Minibinder design against a Bacteroidia acetyltransferase

The binder covers an exposed strand edge of an acetyltransferase from Bacteroidia, together with the face of the helix running beside it. The strand offers backbone hydrogen bonds, and the helix a mix of hydrophobic and polar side chains. All structures here are models, and every verdict on binding is predicted from the modeled interface, not measured.

Target sequence: MVRYVKNAALDVFQTRQLRLMIDAHKVHEVPVTVGMIDLFDFDPFHNRAGLGIMVNQEWRGRGVAASALKLFMSYAFSTLGLHQLYCHISESNTASIKLFESAGFTLVGVKQEWLKTSKGYEDELMFQCFRPSSR

Starting binder, 79 residues: MKKKYQAVMAILFNKNGLEYRIFDEKNEEIAEGEVFMPDDTGPHITVVFIEADTKEELEKEAEEYLKEALEELKELRKR

Modelled complex:
């Protein structure tokens, strides 16, 4: 158990957002903060929220983001009572697209030329994932 | 020098206790559980990499880690 939580826990039903830090380590080694999950636009009336995840590049490809995402989705669906989660991903962010698709998200929309980049405009993709049917 | 058996255990600590899932090297879930132990601890996630020479050792390492995490939660409540 570690004291890496820098922010006081806030009631997500009041603040409409929740940020969790992600620590990682091999068993018996010292944990390090490697990323975060953001839950945003939490809507307890429609039971939906937006979701984002970031893991430092040196920790990518090791299952950190995928494992943390799947666990957090279970928490969001069960404990927070959400019916669905959604996310917004740039079309060029192939790693995030694969991550969320592997976690059960499906594409539901495309905002054409939504994002200005140094090389022009690119699309922003919207994905969603519904709470699984109860057992 | 990786050992034969590897797992990734993700643990979410929240005010109701903890929840966890254990994944294999292909990120397929192989175990999950939760322990109810309410407190005011803010939520965070810890991802633990576990490797061992046998499946039995892998399971024992995961169980011991969870047991230690629960003991730490109990100690924080006494303060």
């Amino acid at each position: 158990m570690v004291r890496y939580v820098k922010n006081a826990a806030l009631d997500v039903f009041q603040t409409r957002q929740l940020r969790l830090m992600i620590d990682a380590h091999k068993v018996h080694e010292v944990p390090v903060t490697v990323g975060m999950i953001d839950l945003f636009d939490f809507d307890p009336f429609h039971n939906r929220a937006g979701l984002g995840i970031m893991v430092n590049q040196e920790w990518r490809g090791r299952g950190v983001a995928a494992s943390a995402l799947k666990l957090f989705m279970s928490y969001a669906f069960s404990t927070l009572g959400l019916h669905q989660l959604y996310c917004h991903i740039s079309e060029s962010n192939t790693a995030s697209i694969k991550l969320f698709e592997s976690a059960g998200f499906t594409l539901v929309g495309v905002k054409q030329e939504w994002l200005k980049t140094s090389k022009g405009y690119e699309d922003e993709l919207m994905f969603q994932c519904f709470r699984p049917s109860s057992r | 020098m990786k050992k034969k058996y590897q797992a990734v255990m993700a643990i979410l600590f929240n005010k109701n206790g903890l929840e966890y899932r254990i994944f294999d090297e292909k990120n397929e879930e192989i175990a999950e559980g939760e322990v109810f132990m309410p407190d005011d601890t803010g939520p965070h996630i810890t991802v633990v990499f576990i490797e061992a020479d046998t499946k039995e050792e892998l399971e024992k390492e995961a169980e011991e880690y969870l047991k230690e995490a629960l003991e730490e939660l109990k100690e924080l409540r006494k303060r």

At the start, the binder's fourth strand pairs through Ile45, Val47 and Phe49 with the backbone of the target's Met21, Asp23, His25 and Val27. Its first two strands lie across the target helix, from Ser67 to Thr79. Each round mutates the binder and is compared with the template, the best design so far.

Round 1 makes Val47Leu + Glu72Phe + Leu73Asp, and computed binding goes down. Leu47 keeps the strand pairing and valine's contacts with the target's Ala24 and Val64, and also reaches its Ile22, while binder Phe49 loses the target's Arg62. The other mutations lie in the binder's helix, off the interface. Leucine may crowd the site, or aspartate may destabilize that helix.

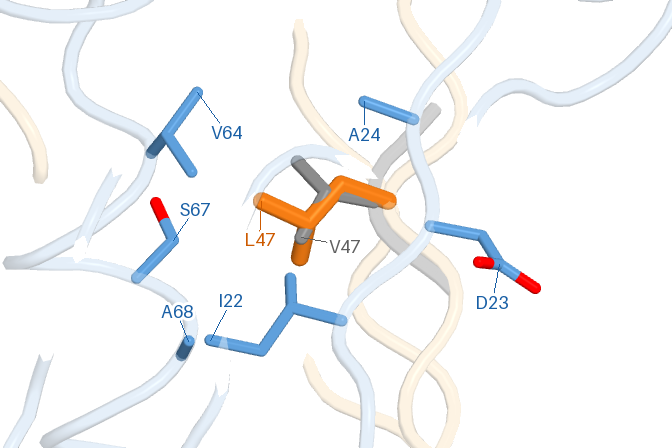
Val47Leu near the target's Ile22, Ala24 and Val64, with the old side chain gray, the new one orange and target residues blue. Dashes in these pictures mark polar contacts in a single prediction; the text goes by what most predictions agree on, which may be fewer bonds.

With Val8Met + His44Gln + Ala69Phe in round 2, the design ranks about level with the template. Gln44, on the pairing strand, hydrogen bonds to the target's Asp23 and Arg3 backbone, where histidine made only glancing contact. Met8 settles against the target's Gly63, and Phe69 reaches its Val2. These added contacts bring no net predicted gain.

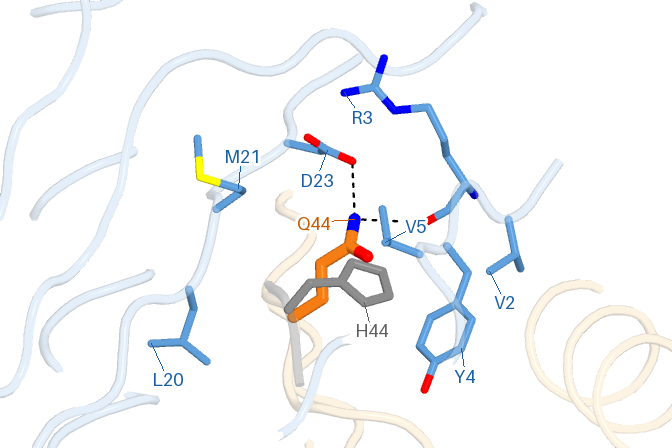
His44Gln among the target's Arg3, Met21 and Asp23.

Round 3, Val8Ala + Leu12Gln + Arg21Lys, leaves computed binding essentially unchanged. On the first strand, Gln12 meets the same target residues as leucine did, Leu20, Leu71 and Tyr75, so this patch seems to tolerate a polar side chain of similar size. Lys21 gives up arginine's hydrogen bond to the target's Ser74 and lies along its Lys70 and Leu71. Position 8 remains marginal.

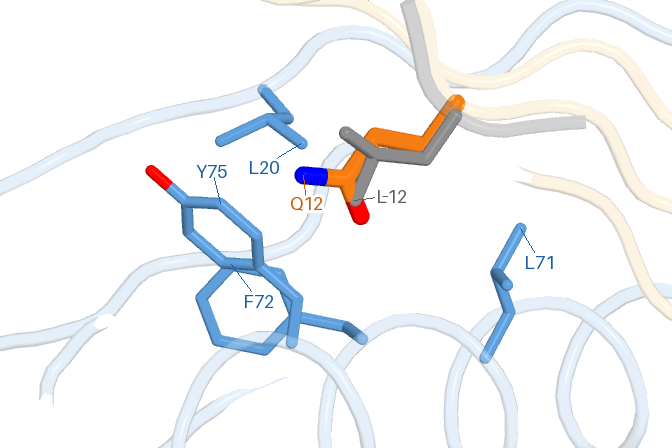
Leu12Gln beside the target's Leu20, Leu71 and Tyr75.

Glu19Leu + Phe36Pro, in round 4, is expected to hurt. On the second strand, Glu19 rests against the target's Tyr75 and hydrogen bonds to its Thr79. Leucine keeps Tyr75 and adds Leu71 but cannot make that bond. Position 36 has no lasting target contact, though a proline could disrupt the binder's third strand.

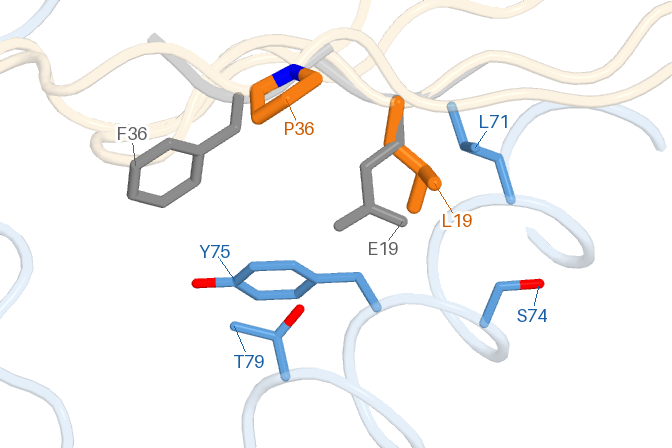
Glu19Leu and Phe36Pro, shown with the target's Leu71, Tyr75 and Thr79.

Round 5 tries Glu19Asp + Tyr20Leu + Ala69Ile, which ranks lower. Aspartate keeps the charge but is shorter, losing the bond to the target's Thr79 and only grazing its Tyr75. Positions 20 and 69 hardly engage the target before or after. Together with round 4, this suggests that position 19 benefits from both length and a polar tip.

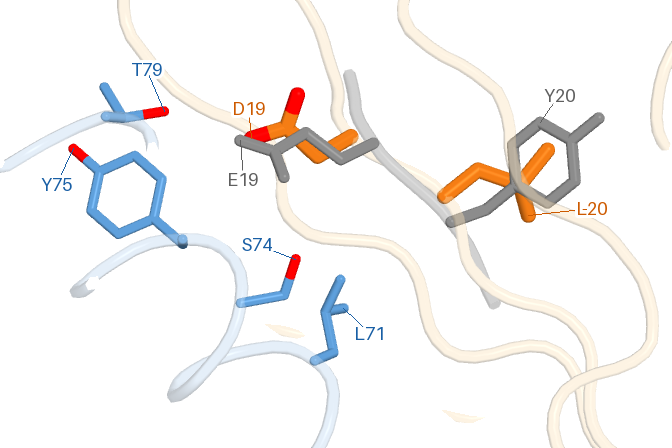
Glu19Asp and Tyr20Leu near the target's Leu71, Tyr75 and Thr79.

Arg21Gln + His44Ala makes no appreciable difference to computed binding in round 6. Gln21 stays against the target's Leu71 and hydrogen bonds to that residue's backbone in place of Ser74. Ala44 is as peripheral as histidine was. Neither original side chain appears essential.

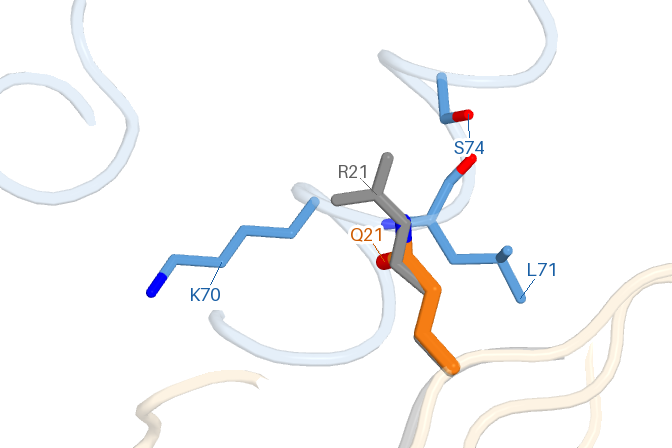
Arg21Gln alongside the target's Lys70, Leu71 and Ser74.

In round 7, Arg21Ala + Asn27Gln + Gly42Lys sends computed binding up sharply. Gln27, in a binder loop, retains hydrogen bonds to the target's Ser67 and Lys70, and its extra methylene lets it lie against Ala66. Ala21 gives up the bond to the target's Ser74 and most contact with Leu71, perhaps usefully removing a positive charge near Lys70, although neutral Gln21 brought no gain. Lys42 makes no lasting contact. Binder Ile45 also picks up the target's Phe72. The credit cannot be divided, and all three mutations enter the template.

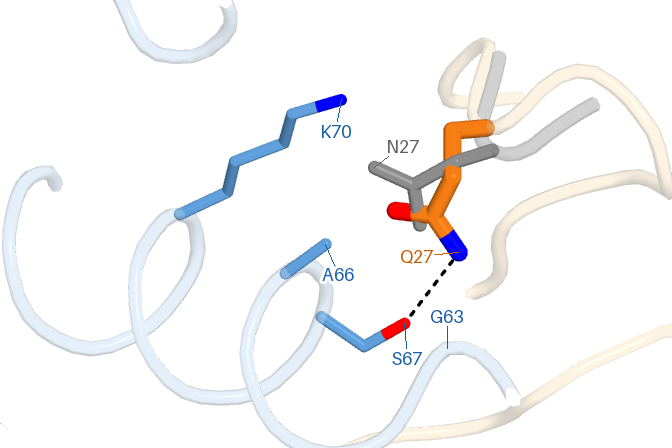
Asn27Gln beside the target's Ala66, Ser67 and Lys70.

Round 8 introduces Asn14Leu + Ala52Gly, and the design ranks higher. Asn14, on the first strand, only brushed the target's Tyr75, whereas leucine sits against it. Covering an aromatic ring with a hydrophobic side chain is a plausible source of the gain, though Gly52, which stays clear of the target, is not tested separately. Both mutations are carried forward.

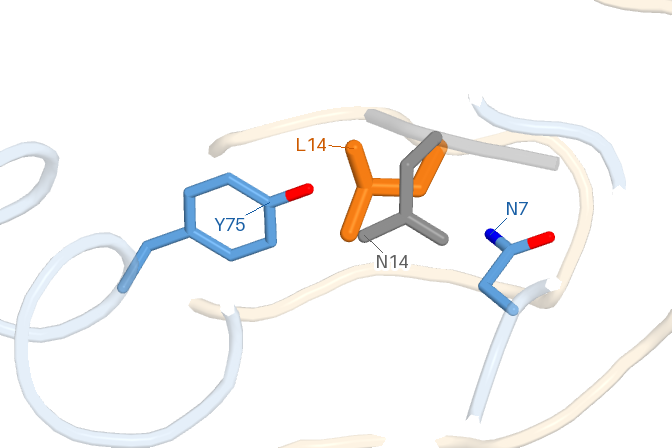
Asn14Leu with the target's Tyr75 and Asn7.

Computed binding falls in round 9, with Glu19Leu + Thr41Pro + Thr46Ser. Leu19 contacts the target's Tyr75 more firmly than Glu19 does in this template. On the pairing strand, Ser46 keeps threonine's hydrogen bond to the target's Asp23 but loses the nonpolar contact with it, and binder Ile45 loses the target's Ala68. Pro41 sits in a loop off the interface. Any of the three could be responsible.

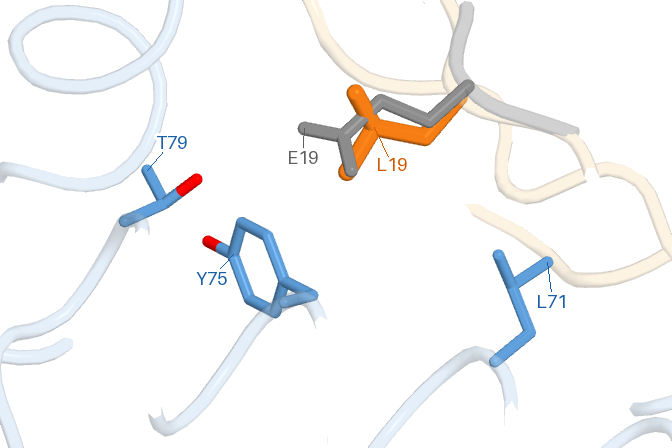
Glu19Leu near the target's Leu71, Tyr75 and Thr79.

Round 10, Ile11Val + Met37Phe, is expected neither to help nor to hurt. Position 11 only skims the target's Leu71 with either side chain, and loop position 37 stays off the interface. Hydrophobic swaps at these outlying sites seem to be tolerated.

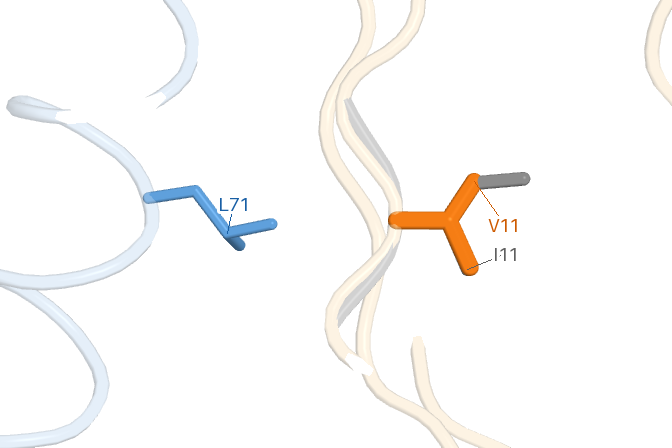
Ile11Val and the target's Leu71.

Val8Thr + Thr46Ser + Leu58Val ranks below the template in round 11. Position 8 remains marginal, and position 58, in the binder's helix, is away from the target. Ser46 again keeps only the hydrogen bond to the target's Asp23, and binder Tyr65 no longer leans on the target's His25. Two losses sharing Thr46Ser suggest that threonine's methyl group, or its preference for strands, matters.

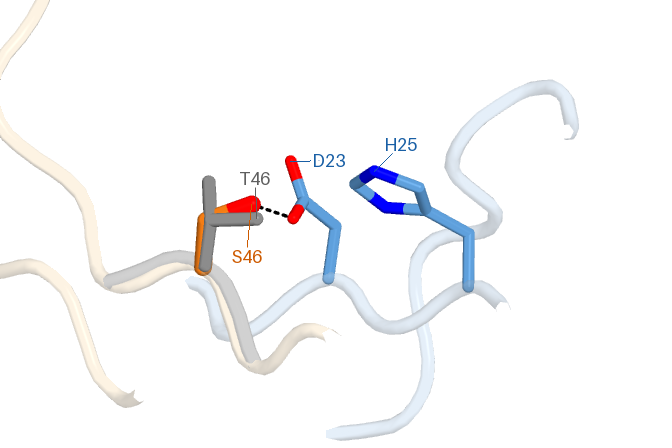
Thr46Ser next to the target's Asp23 and His25.

Round 12 combines Pro43Ser + His44Lys, and computed binding drops steeply. Lys44 gains a salt bridge to the target's Asp23, while Ser43, like proline, only grazes its Leu20. The contacts do not explain the loss. Since position 44 accepted glutamine and alanine earlier, suspicion falls on Pro43, whose rigid ring may shape the loop entering the pairing strand.

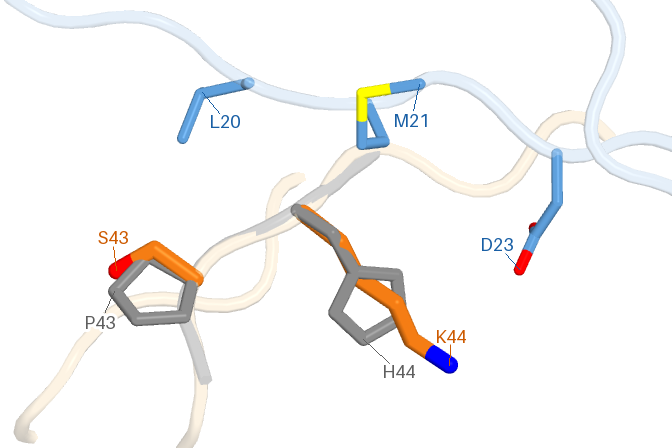
His44Lys and Pro43Ser near the target's Leu20, Met21 and Asp23.

Tyr20Leu + Phe36Leu + Pro43Met, in round 13, ranks far lower. Met43 reaches the target's Leu18, Leu20 and Tyr75, much more than proline did. Leu20 on the binder remains peripheral, and Leu36 loses a faint contact with the target's Lys6. Removing the proline and two aromatic rings may cost the binder's fold more than the new contacts return.

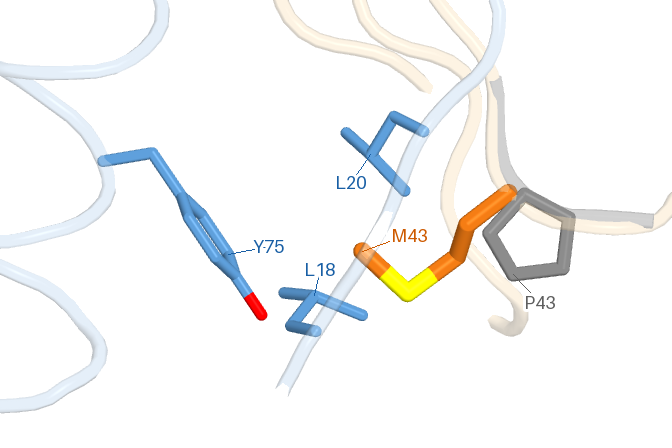
Pro43Met with the target's Leu18, Leu20 and Tyr75.

Round 14 makes Ile11Arg + Phe36Ile + Val48Ile, which is expected to hurt badly. Ile48 adds the target's His25 to valine's contact with Val27, but along the same strand Thr46 loses the target's Asp23 and Val47 loses its Ala24. Arg11 and Ile36 hardly engage the target. The paired strands seem to fit less well, though which mutation causes this is unclear.

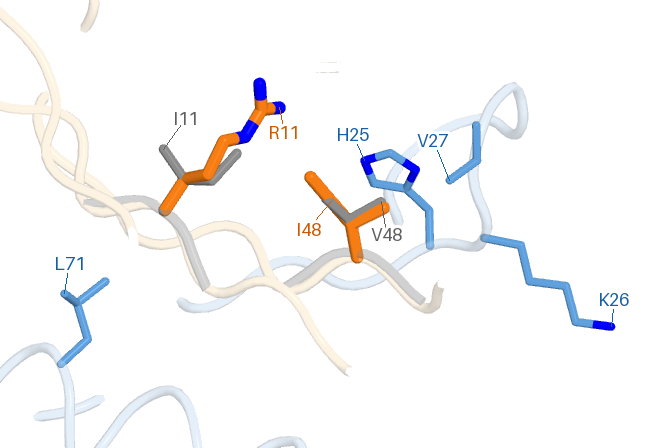
Val48Ile and Ile11Arg, shown with the target's His25, Val27 and Leu71.

With Ala10Lys + Lys15Met + Phe36Leu, round 15 brings a large fall in computed binding. Ala10, on the first strand, fits against the target's Ser67 and Leu71, and lysine keeps only Ser67. Binder Phe23 loses the target's Ser67 and Lys70, and Gln27 loses Ala66, as if the long, charged side chain were wedging the sheet off the helix. Met15 and Leu36 make only faint contacts but may share the blame.

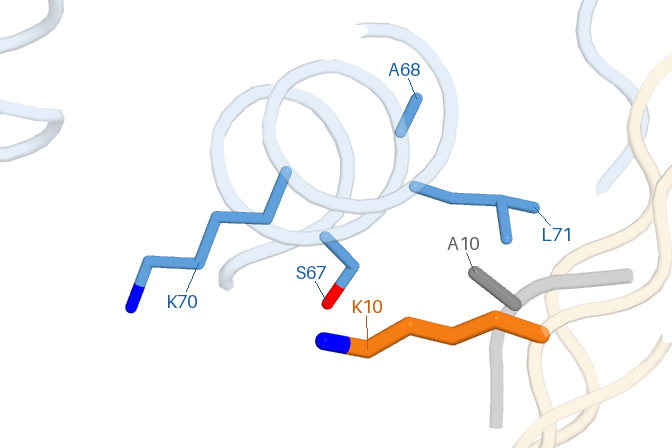
Ala10Lys against the target's Ser67, Lys70 and Leu71.

In round 16, Gln27Ile + Phe49Asn ranks much lower. Phe49 lies among the target's His25, Lys26, Trp59, Arg62 and Val64. Small, polar asparagine keeps the backbone pairing but, of those side-chain contacts, only Lys26. Ile27 cannot make glutamine's side-chain hydrogen bonds and, as the binder shifts position, ends up at the target's Trp59 and Val64. Both losses plausibly contribute.

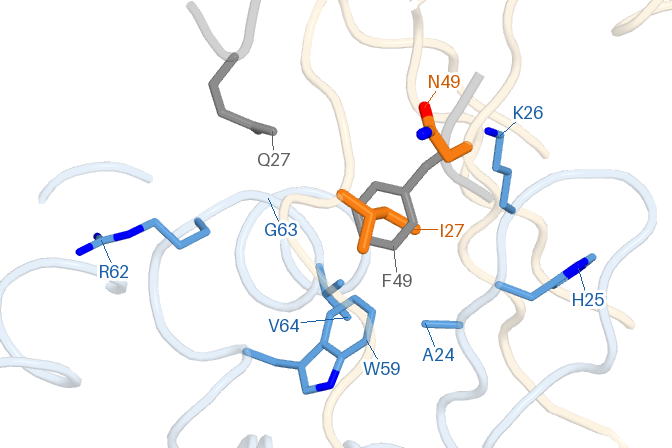
Phe49Asn and Gln27Ile around the target's Lys26, Trp59, Arg62 and Val64.

Round 17, Leu14Phe + Ile50Ala, takes computed binding far down. The variant cannot be placed reliably on the target, so its contacts are unknown. Phenylalanine may be too bulky where leucine met the target's Tyr75. Alternatively, Ile50, which only brushed the target's Val27, may be needed to support the binder's fold.

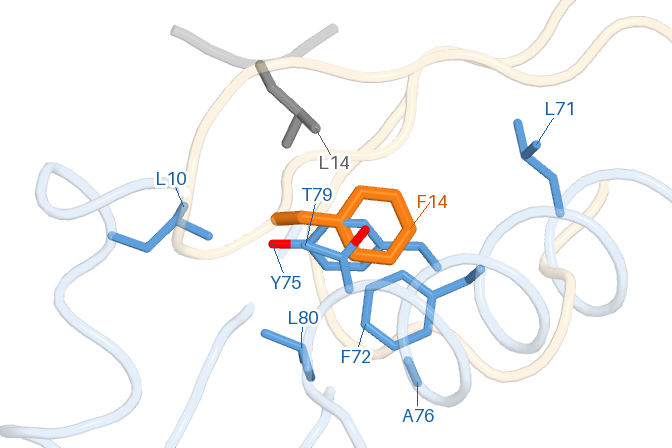
Leu14Phe, laid onto the template's pose, near the target's Leu71, Phe72 and Tyr75.

Leu12Met + Gln27Ser + Val47Lys is expected to do serious harm in round 18. Again the model finds no trustworthy arrangement. Lysine would put a charge where valine met the target's Ala24 and Val64, and serine is probably too short to reproduce glutamine's contacts. Methionine looks the mildest change, since position 12 tolerated glutamine.

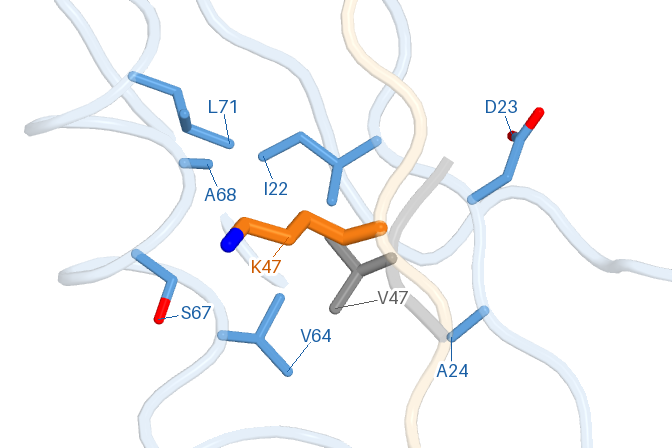
Val47Lys among the target's Ile22, Ala24, Val64 and Ala68.

Round 19 tries Gln27Glu + Pro43Ile + Arg77Gln, and the design ranks far below the template. Glu27 keeps the contact with the target's Ala66 and the backbone hydrogen bond to Lys70, but loses the side-chain bonds to Ser67 and Lys70. Ile43 gains firmer contact with the target's Leu20, at the price of the proline. Position 77 is off the interface. Either the lost bonds or a changed loop could account for the fall.

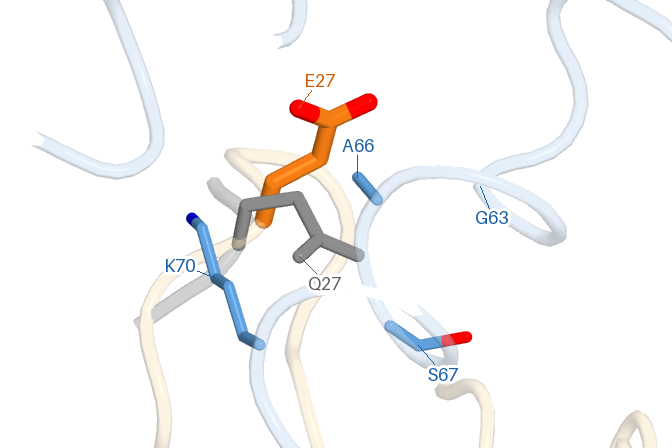
Gln27Glu near the target's Ala66, Ser67 and Lys70.

The best design is the template from round 8, carrying Asn14Leu + Arg21Ala + Asn27Gln + Gly42Lys + Ala52Gly. It ranks far higher than the start, and its interface is modeled with confidence.

Final sequence: MKKKYQAVMAILFLKNGLEYAIFDEKQEEIAEGEVFMPDDTKPHITVVFIEGDTKEELEKEAEEYLKEALEELKELRKR

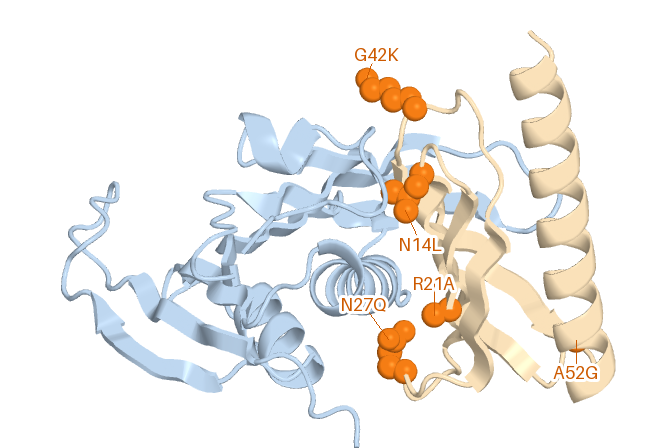
The whole final complex, with the target pale blue, the binder pale orange and side chains that differ from the start as orange spheres.

The predictions favor a binder that pairs with the target's strand from Met21 to Val27 and fills the space toward its helix with hydrophobic side chains. Binder Ile45 meets the target's Leu20, Ile22, Ala68 and Phe72, a compact Val47 meets Ala24 and Val64, and aromatic Phe49 reaches Trp59 and Arg62. Threonine suits binder position 46, opposite the target's Asp23.

Along the target helix, they favor a small binder residue at 10, leucines at 12 and 14 around the target's Tyr75, and Phe23 and Gln27 against its Ser67 and Lys70. Position 21 needs no long side chain, and positions 8 and 44 show some latitude.

Since every round changed several residues, the cautions are inferences. The predictions argue against lysine at binder positions 10 and 47, a small polar residue at 49, and replacing Gln27 or Glu19. Pro43 and Phe36 also look worth keeping despite their slight contact with the target, as every variant without them ranks lower, even when it gains contacts.